# Refining a nanobody against DsbA

The target is the thiol:disulfide interchange protein DsbA from Bordetella parapertussis.

Target sequence: QGAQQYVNINPPMPSDTPGKIEVLEFFAYTCPHCAAIEPMVEDWAKTAPQDVVLKQVPIAFNAGMKPLQQLYYTLQALERPDLHPKVFTAIHTERKRLFDKKAMGEWAASQGVDRAKFDSVFDSFSVQTQVQRASQLAEAAHIDGTPAFAVGGRYMTSPVLAGNDYAGALKVVDQLIVQSRK

Starting nanobody: DVQLVESGGGLVQPGGSLRLSCAASGFTSRINAMGWFRQAPGKEREFIGAIGKLGWSFFYAVSEWGRFTISRDNSKNTLYLQMNSLRPEDTAVYYCAATTRPPLMDEENIDYWGQGTLVTVSS

Predicted complex (target, then binder):
Amino acid sequence: QGAQQYVNINPPMPSDTPGKIEVLEFFAYTCPHCAAIEPMVEDWAKTAPQDVVLKQVPIAFNAGMKPLQQLYYTLQALERPDLHPKVFTAIHTERKRLFDKKAMGEWAASQGVDRAKFDSVFDSFSVQTQVQRASQLAEAAHIDGTPAFAVGGRYMTSPVLAGNDYAGALKVVDQLIVQSRK
Amino acid sequence: DVQLVESGGGLVQPGGSLRLSCAASGFTSRINAMGWFRQAPGKEREFIGAIGKLGWSFFYAVSEWGRFTISRDNSKNTLYLQMNSLRPEDTAVYYCAATTRPPLMDEENIDYWGQGTLVTVSS
């Protein structure tokens, strides 16, 4: 009763992780709301149940955002997930223009990443494939803003749907996890 | 059936501020996302940022410096662009854009364009 805090995903998305409930966080590094919720998502993930997996999905609402998707997957492939929150800080607090491969590579090098390895992985087929998959997931979940959460391939919620509340959005995610088990 | 009218452009000195408005009229219930583009002399039109019907926002590269902020008042069907700390390279025609479908803000997905409002930043 009252305002619904989630929408159904139709048709349901198939899972990439059999036996677990996937929570997909759709984000963009240039989104200030994504930067704001990041510490909460990090804390939420530390206490997630064993049957739940968080997967972060970088999206592009415009072709110019594609390098930001590549940055995420490049840092993951280079085993530097610790740099994920630092990208948000660099863009939103330090006001760095991390918007193309050259700038991203220079920044990554300042963070101890081998520049040649960064450049090679950034353009790799593997990263390209993951970027394409990210865009397919966003389309399947009908993502129209960030941050947004798809739960169990069946439900989507966001801070907006949860009453413009970051912590509230994660509570709705918890509710939808319980709902997905039924 | 949707009209977008920009206002607020003009001449401003470097370091100054402007607030652009884009009023939507007609069948505004059809609008999903609204956004801003700009076109500097001799350059291609570039995306600034957008905001969706439900109040979410995404990519606005210029705003990463804390200089530009996009907001939307759904009760007035109006989109805003607050521009601070303006520089001569911000001189451009600024266009309001709207989509009726999911908010993919590549030009091929734009259903409605405003006529544009000129911003000139000159010392």

All structures and binding effects here are predicted by computation, not measured in experiments.

## 1. W56F

The starting nanobody is the first reference. Its CDR2 residue W56 rests against target D144 and G145 and hydrogen-bonds to the D144 backbone. With W56F, the ranking is essentially unchanged, so the reference stays.

Phenylalanine lacks the indole hydrogen-bond donor and settles against target H33, P159, V160 and N164, while binder K53 takes up backbone bonding with target D144. These gains may offset the lost contacts.

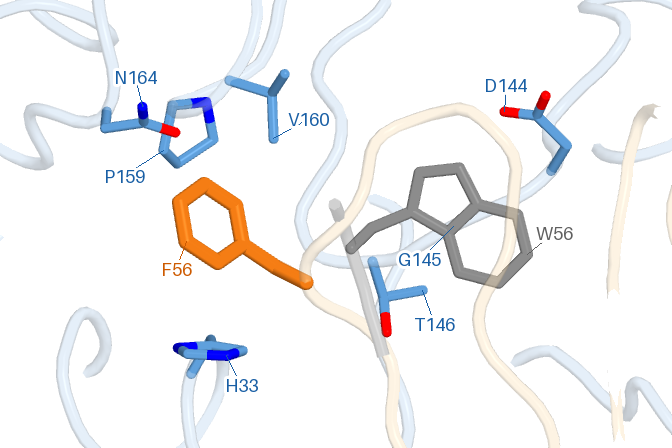
W56F near target H33, D144 and V160, with the old side chain gray, the new one orange and target residues blue. The close-ups each come from a single predicted structure, whose polar contacts are dashed; some don't hold up in repeat predictions, and the text doesn't count them.

## 2. D106K

In CDR3, D106 touches target N62 and hydrogen-bonds to the backbone of target A63. Reversing its charge gives a variant that ranks about the same and is not kept.

The nanobody shifts, and K106 forms a salt bridge with target E139, apparently trading one polar attachment for another.

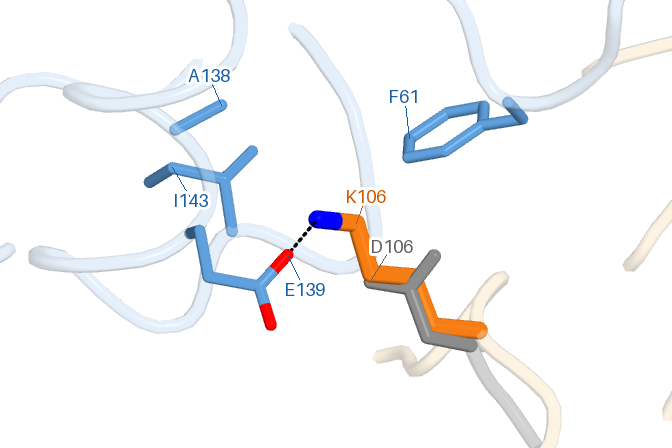
D106K near target F61 and E139, with the old binder laid onto the new pose.

## 3. W56N + F58I + F59W

Within CDR2, W56 contacts target D144 and G145, F58 has no steady partner, and F59 lies against target M65 and L68. The variant ranks far worse.

No reliable binding arrangement emerges. Losing the aromatic ring at 56 is a plausible cause, but its effect cannot be separated from the others.

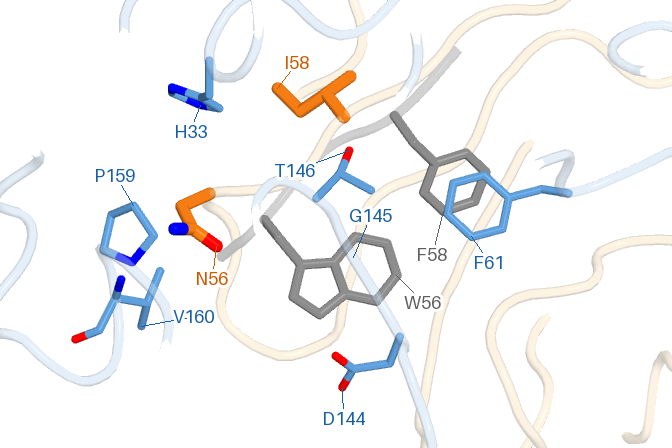
W56N and F58I near target H33, F61 and D144.

## 4. A33T + K53R + L54R + N109R

Of these binder residues, only L54 in CDR2 has a steady contact, with target V160. The combination ranks better and becomes the reference.

R54 forms a salt bridge and a backbone hydrogen bond with target D144, which T33 and R53 only graze. In CDR3, R109 pairs with target E139. Matching these acids with positive charges probably helps, though no single mutation can be credited.

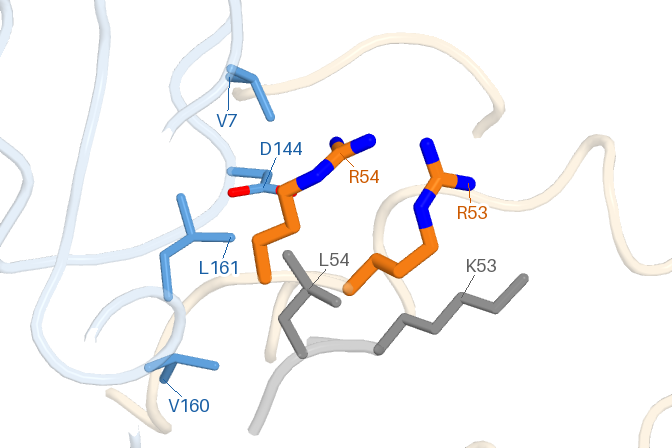
L54R and K53R near target D144, V160 and L161.

## 5. S57T + F58A + F59T + R109A

In the new reference, S57 brushes target C31, P32 and H33, and F58 leans on target F61. The F59 backbone hydrogen-bonds to target T30, and R109 pairs with target E139. Mutating all four yields a far worse ranking.

The model cannot place this nanobody with confidence. Stripping out aromatic surface and a salt bridge together may remove too much support.

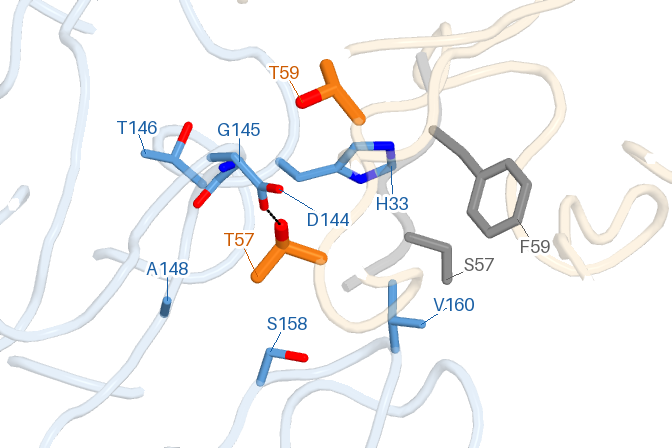
S57T and F59T near target H33, D144 and T146, with the old binder laid onto the new pose.

## 6. W56K + S57L + P102S + D106L

W56 now sits against target H33, P159, V160 and Y166, beside the lightly engaged S57. In CDR3, P102 covers target H142, I143 and D144, while D106 holds target N62 and A63. This variant ranks far worse.

With no dependable pose, the cause is uncertain. Lysine and serine may be poor substitutes for rings that supply nonpolar packing.

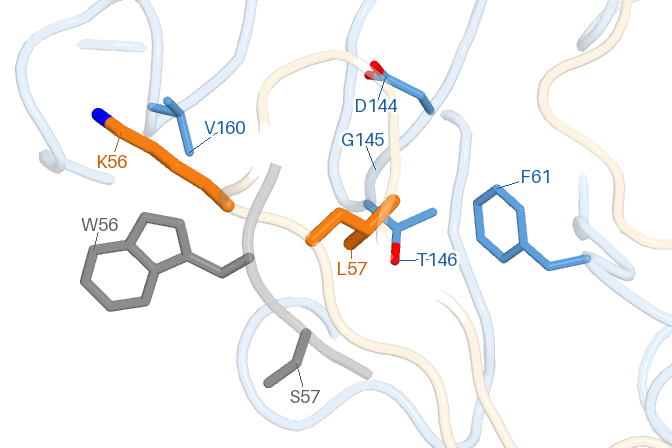
W56K and S57L near target F61, D144 and V160, with the old binder laid onto the new pose.

## 7. N32H + R54Y + G55A + W56P

Binder N32 and G55 skim target D144, R54 forms a salt bridge to it, and W56 covers the target patch around P159. The result ranks worse than the reference.

H32 has no lasting contact, Y54 reaches target V7 and L161, and A55 meets target D144 and G145. P56 retains target H33 and V160 but loses P159 and Y166. The new packing may not repay the loss of the large ring and the polar side-chain link to D144.

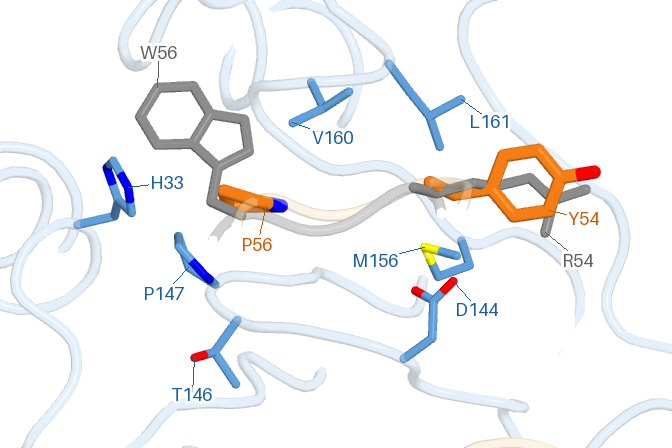
W56P and R54Y near target H33, D144 and L161.

## 8. F58P

Binder F58 lies against target F61. With proline in its place, the variant ranks far better and becomes the reference.

P58 itself has no steady target contact. Elsewhere, binder N32 in CDR1 gains a hydrogen bond to target D144, and R54 gains one to the backbone of target H142. Proline restricts backbone motion, so it may shape CDR2 in a way that seats nearby residues better.

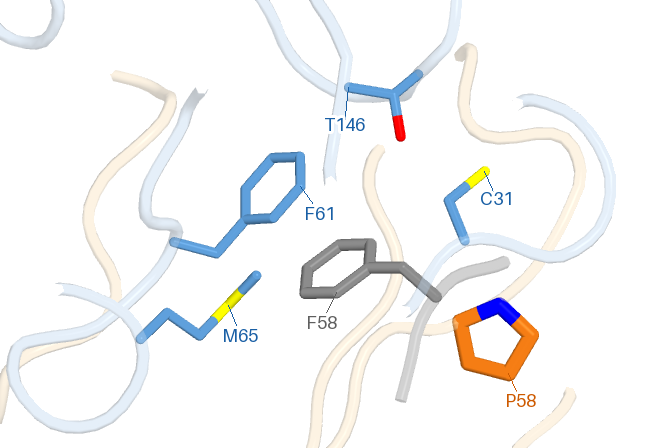
F58P near target C31, F61 and T146.

## 9. W56F + M105F + D106E

W56 contacts target H33, P159, V160, N164 and Y166. M105 bonds backbone to backbone with target F61, and D106 meets target N62 and A63. The variant ranks level with the reference, which stays.

F56 covers the same patch, and F105 and E106 preserve the hydrogen bonds. Keeping an aromatic ring, a backbone link and an acid appears sufficient.

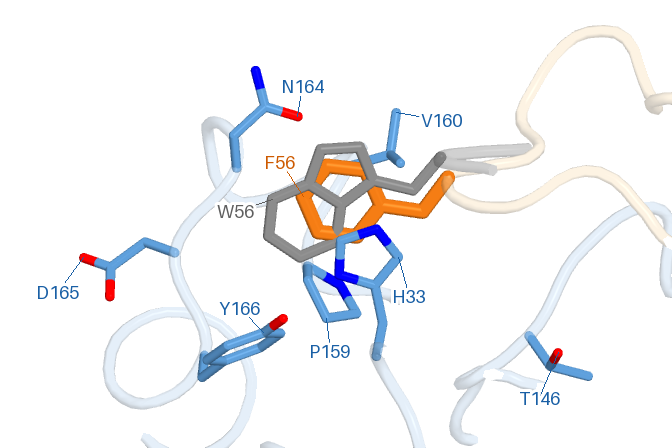
W56F near target H33, P159, V160 and Y166.

## 10. R54H

Besides its salt bridge to target D144, R54 touches target L161 and hydrogen-bonds to the target's H142 backbone. Histidine makes no appreciable difference to the ranking and is not retained.

H54 hydrogen-bonds to target D144 through both side chain and backbone, and binder R53 adds a backbone bond there. Hydrogen bonding seems able to replace the salt bridge.

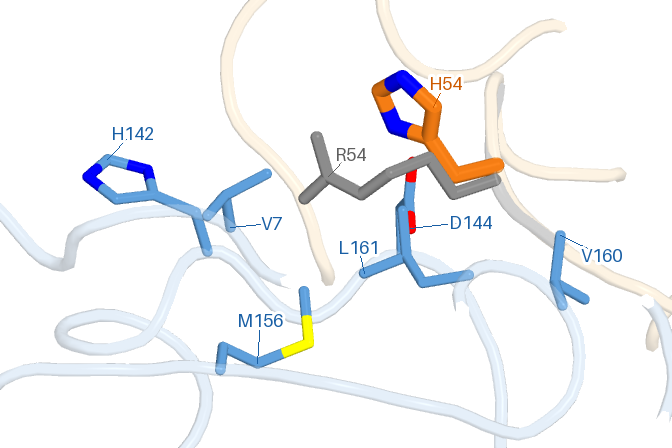
R54H near target H142, D144 and L161.

## 11. W56F + M105F + D106E + E107P

W56 occupies the target's P159 patch, M105 and D106 hold the target's F61 to A63 loop, and E107 has no regular partner. The variant ranks about equal to the reference and does not replace it.

F56 covers less of the patch, F105 and E106 keep their hydrogen bonds, and P107 remains unengaged. Binder R54 loses some contact with target H142 and D144 but gains V160, perhaps compensating.

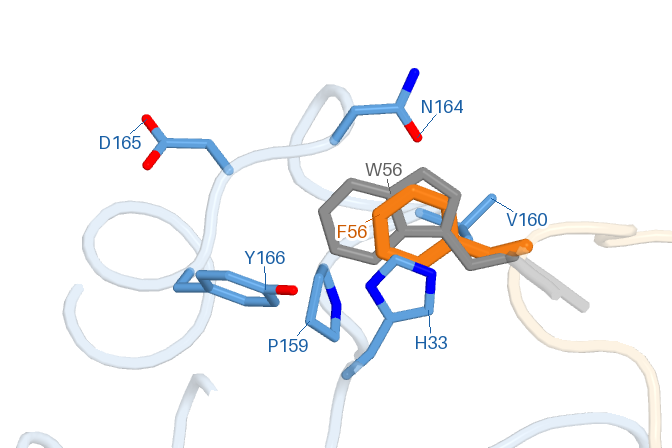
W56F near target H33, V160 and N164.

## 12. N32R + R54L + P58F + R109N

N32 and R54 both grip target D144, P58 has no steady contact, and R109 pairs with target E139. Together, the mutations rank far worse.

R32 takes over the salt bridge to target D144, L54 and F58 touch target V160 and P32 respectively, and N109 is disengaged. Undoing the beneficial proline is a likely contributor, although this variant does not isolate it.

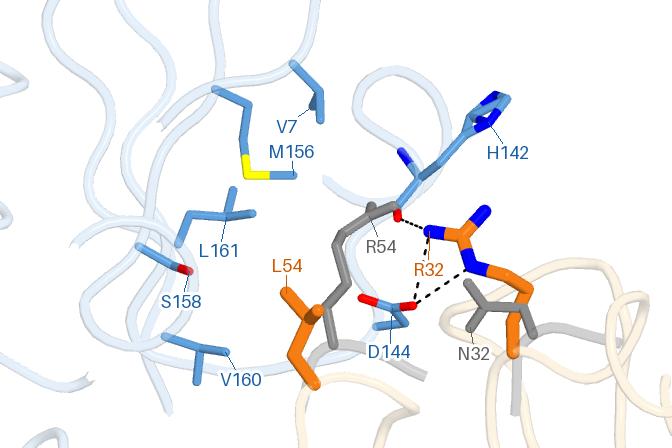
R54L and N32R near target H142, D144 and V160.

## 13. P103I

In CDR3, P103 nestles among target I59, F61, A138 and E139. Isoleucine here ranks far worse.

Of those partners, I103 keeps only F61, while adding target I143. Binder P102 loses target I143, and D106 loses its packing against target N62. Hydrophobicity alone seems insufficient: proline's compact ring probably both fits the site and sets the loop's shape.

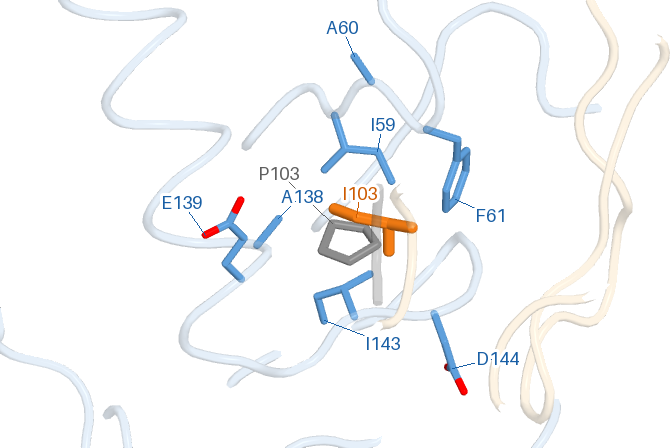
P103I near target I59, F61, A138 and E139.

## 14. F59Y + P103K + D106S

F59 touches target F61, P103 fills the adjoining site, and D106 engages target N62 and A63. Against the reference, this combination ranks far worse.

Y59 keeps target F61, and K103 forms a salt bridge with target E139, but S106 disengages and binder N32 loses target D144. As P103I suggests, removing this proline may cost more than a new charge pair returns.

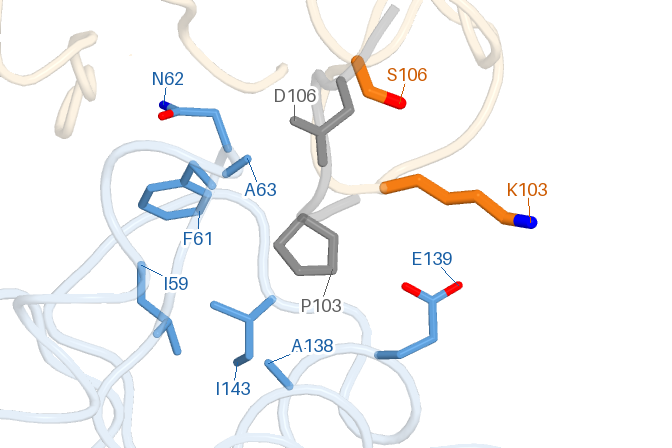
P103K and D106S near target F61, N62 and E139.

## 15. T100R + M105F + D106E

In CDR3, T100 has no steady partner, M105 bonds to the backbone of target F61, and D106 contacts target N62 and A63. The variant ranks slightly better and becomes the reference.

R100 also lacks a steady partner, F105 and E106 preserve the hydrogen bonds, and binder R109 loses its salt bridge to target E139. These contacts do not explain the small gain.

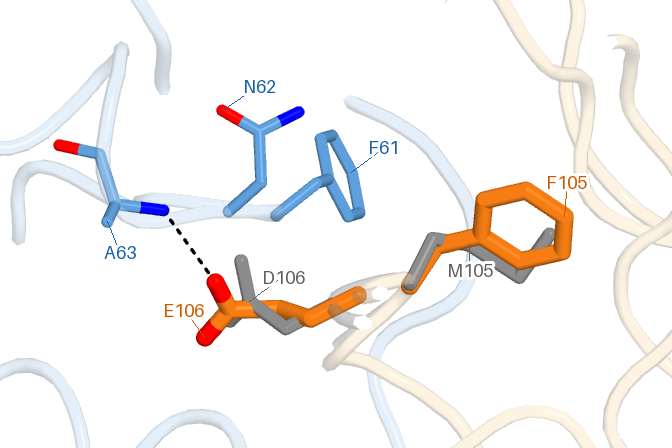
D106E and M105F beside target F61, N62 and A63.

## The resulting design

Variant 15 is the best overall and ranks far better than the start, with a confidently predicted interface. It carries A33T + K53R + L54R + F58P + T100R + M105F + D106E + N109R.

Final sequence: DVQLVESGGGLVQPGGSLRLSCAASGFTSRINTMGWFRQAPGKEREFIGAIGRRGWSPFYAVSEWGRFTISRDNSKNTLYLQMNSLRPEDTAVYYCAATRRPPLFEEERIDYWGQGTLVTVSS

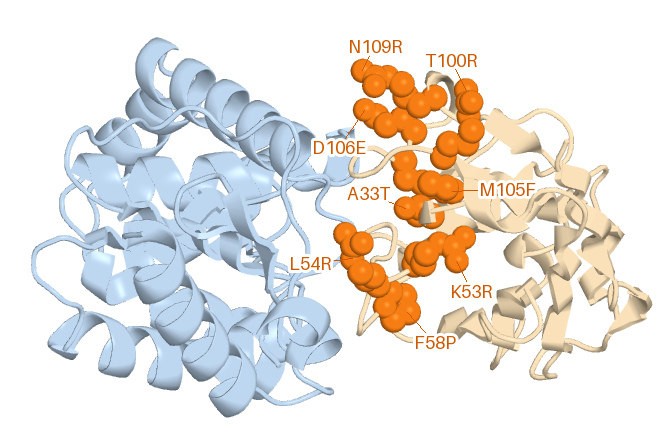
The final complex, with the target pale blue, the binder pale orange and side chains that differ from the start as orange spheres.

## What DsbA wants from a binder

In CDR2, the predictions favor tryptophan or phenylalanine at 56 against target H33, P159 and V160. They also favor polar partners for target D144: arginine or histidine at 54, supported by binder N32. Proline at 58 gives the clearest single gain, probably through loop shape.

In CDR3, they favor proline at 103 between target F61, A138 and E139, with binder P102 alongside. Position 105 bonds through its backbone and accepts methionine or phenylalanine, while either acid at 106 reaches target N62 and A63. Binder F59 on target F61, and framework V62 and W65 around target F99, complete the modelled interface.

The predictions argue against replacing P103 and, less directly, against nonaromatic residues at 56 or removing several CDR2 rings at once. A new salt bridge is no guarantee of better predicted binding, especially if it comes at the expense of loop shape and close packing.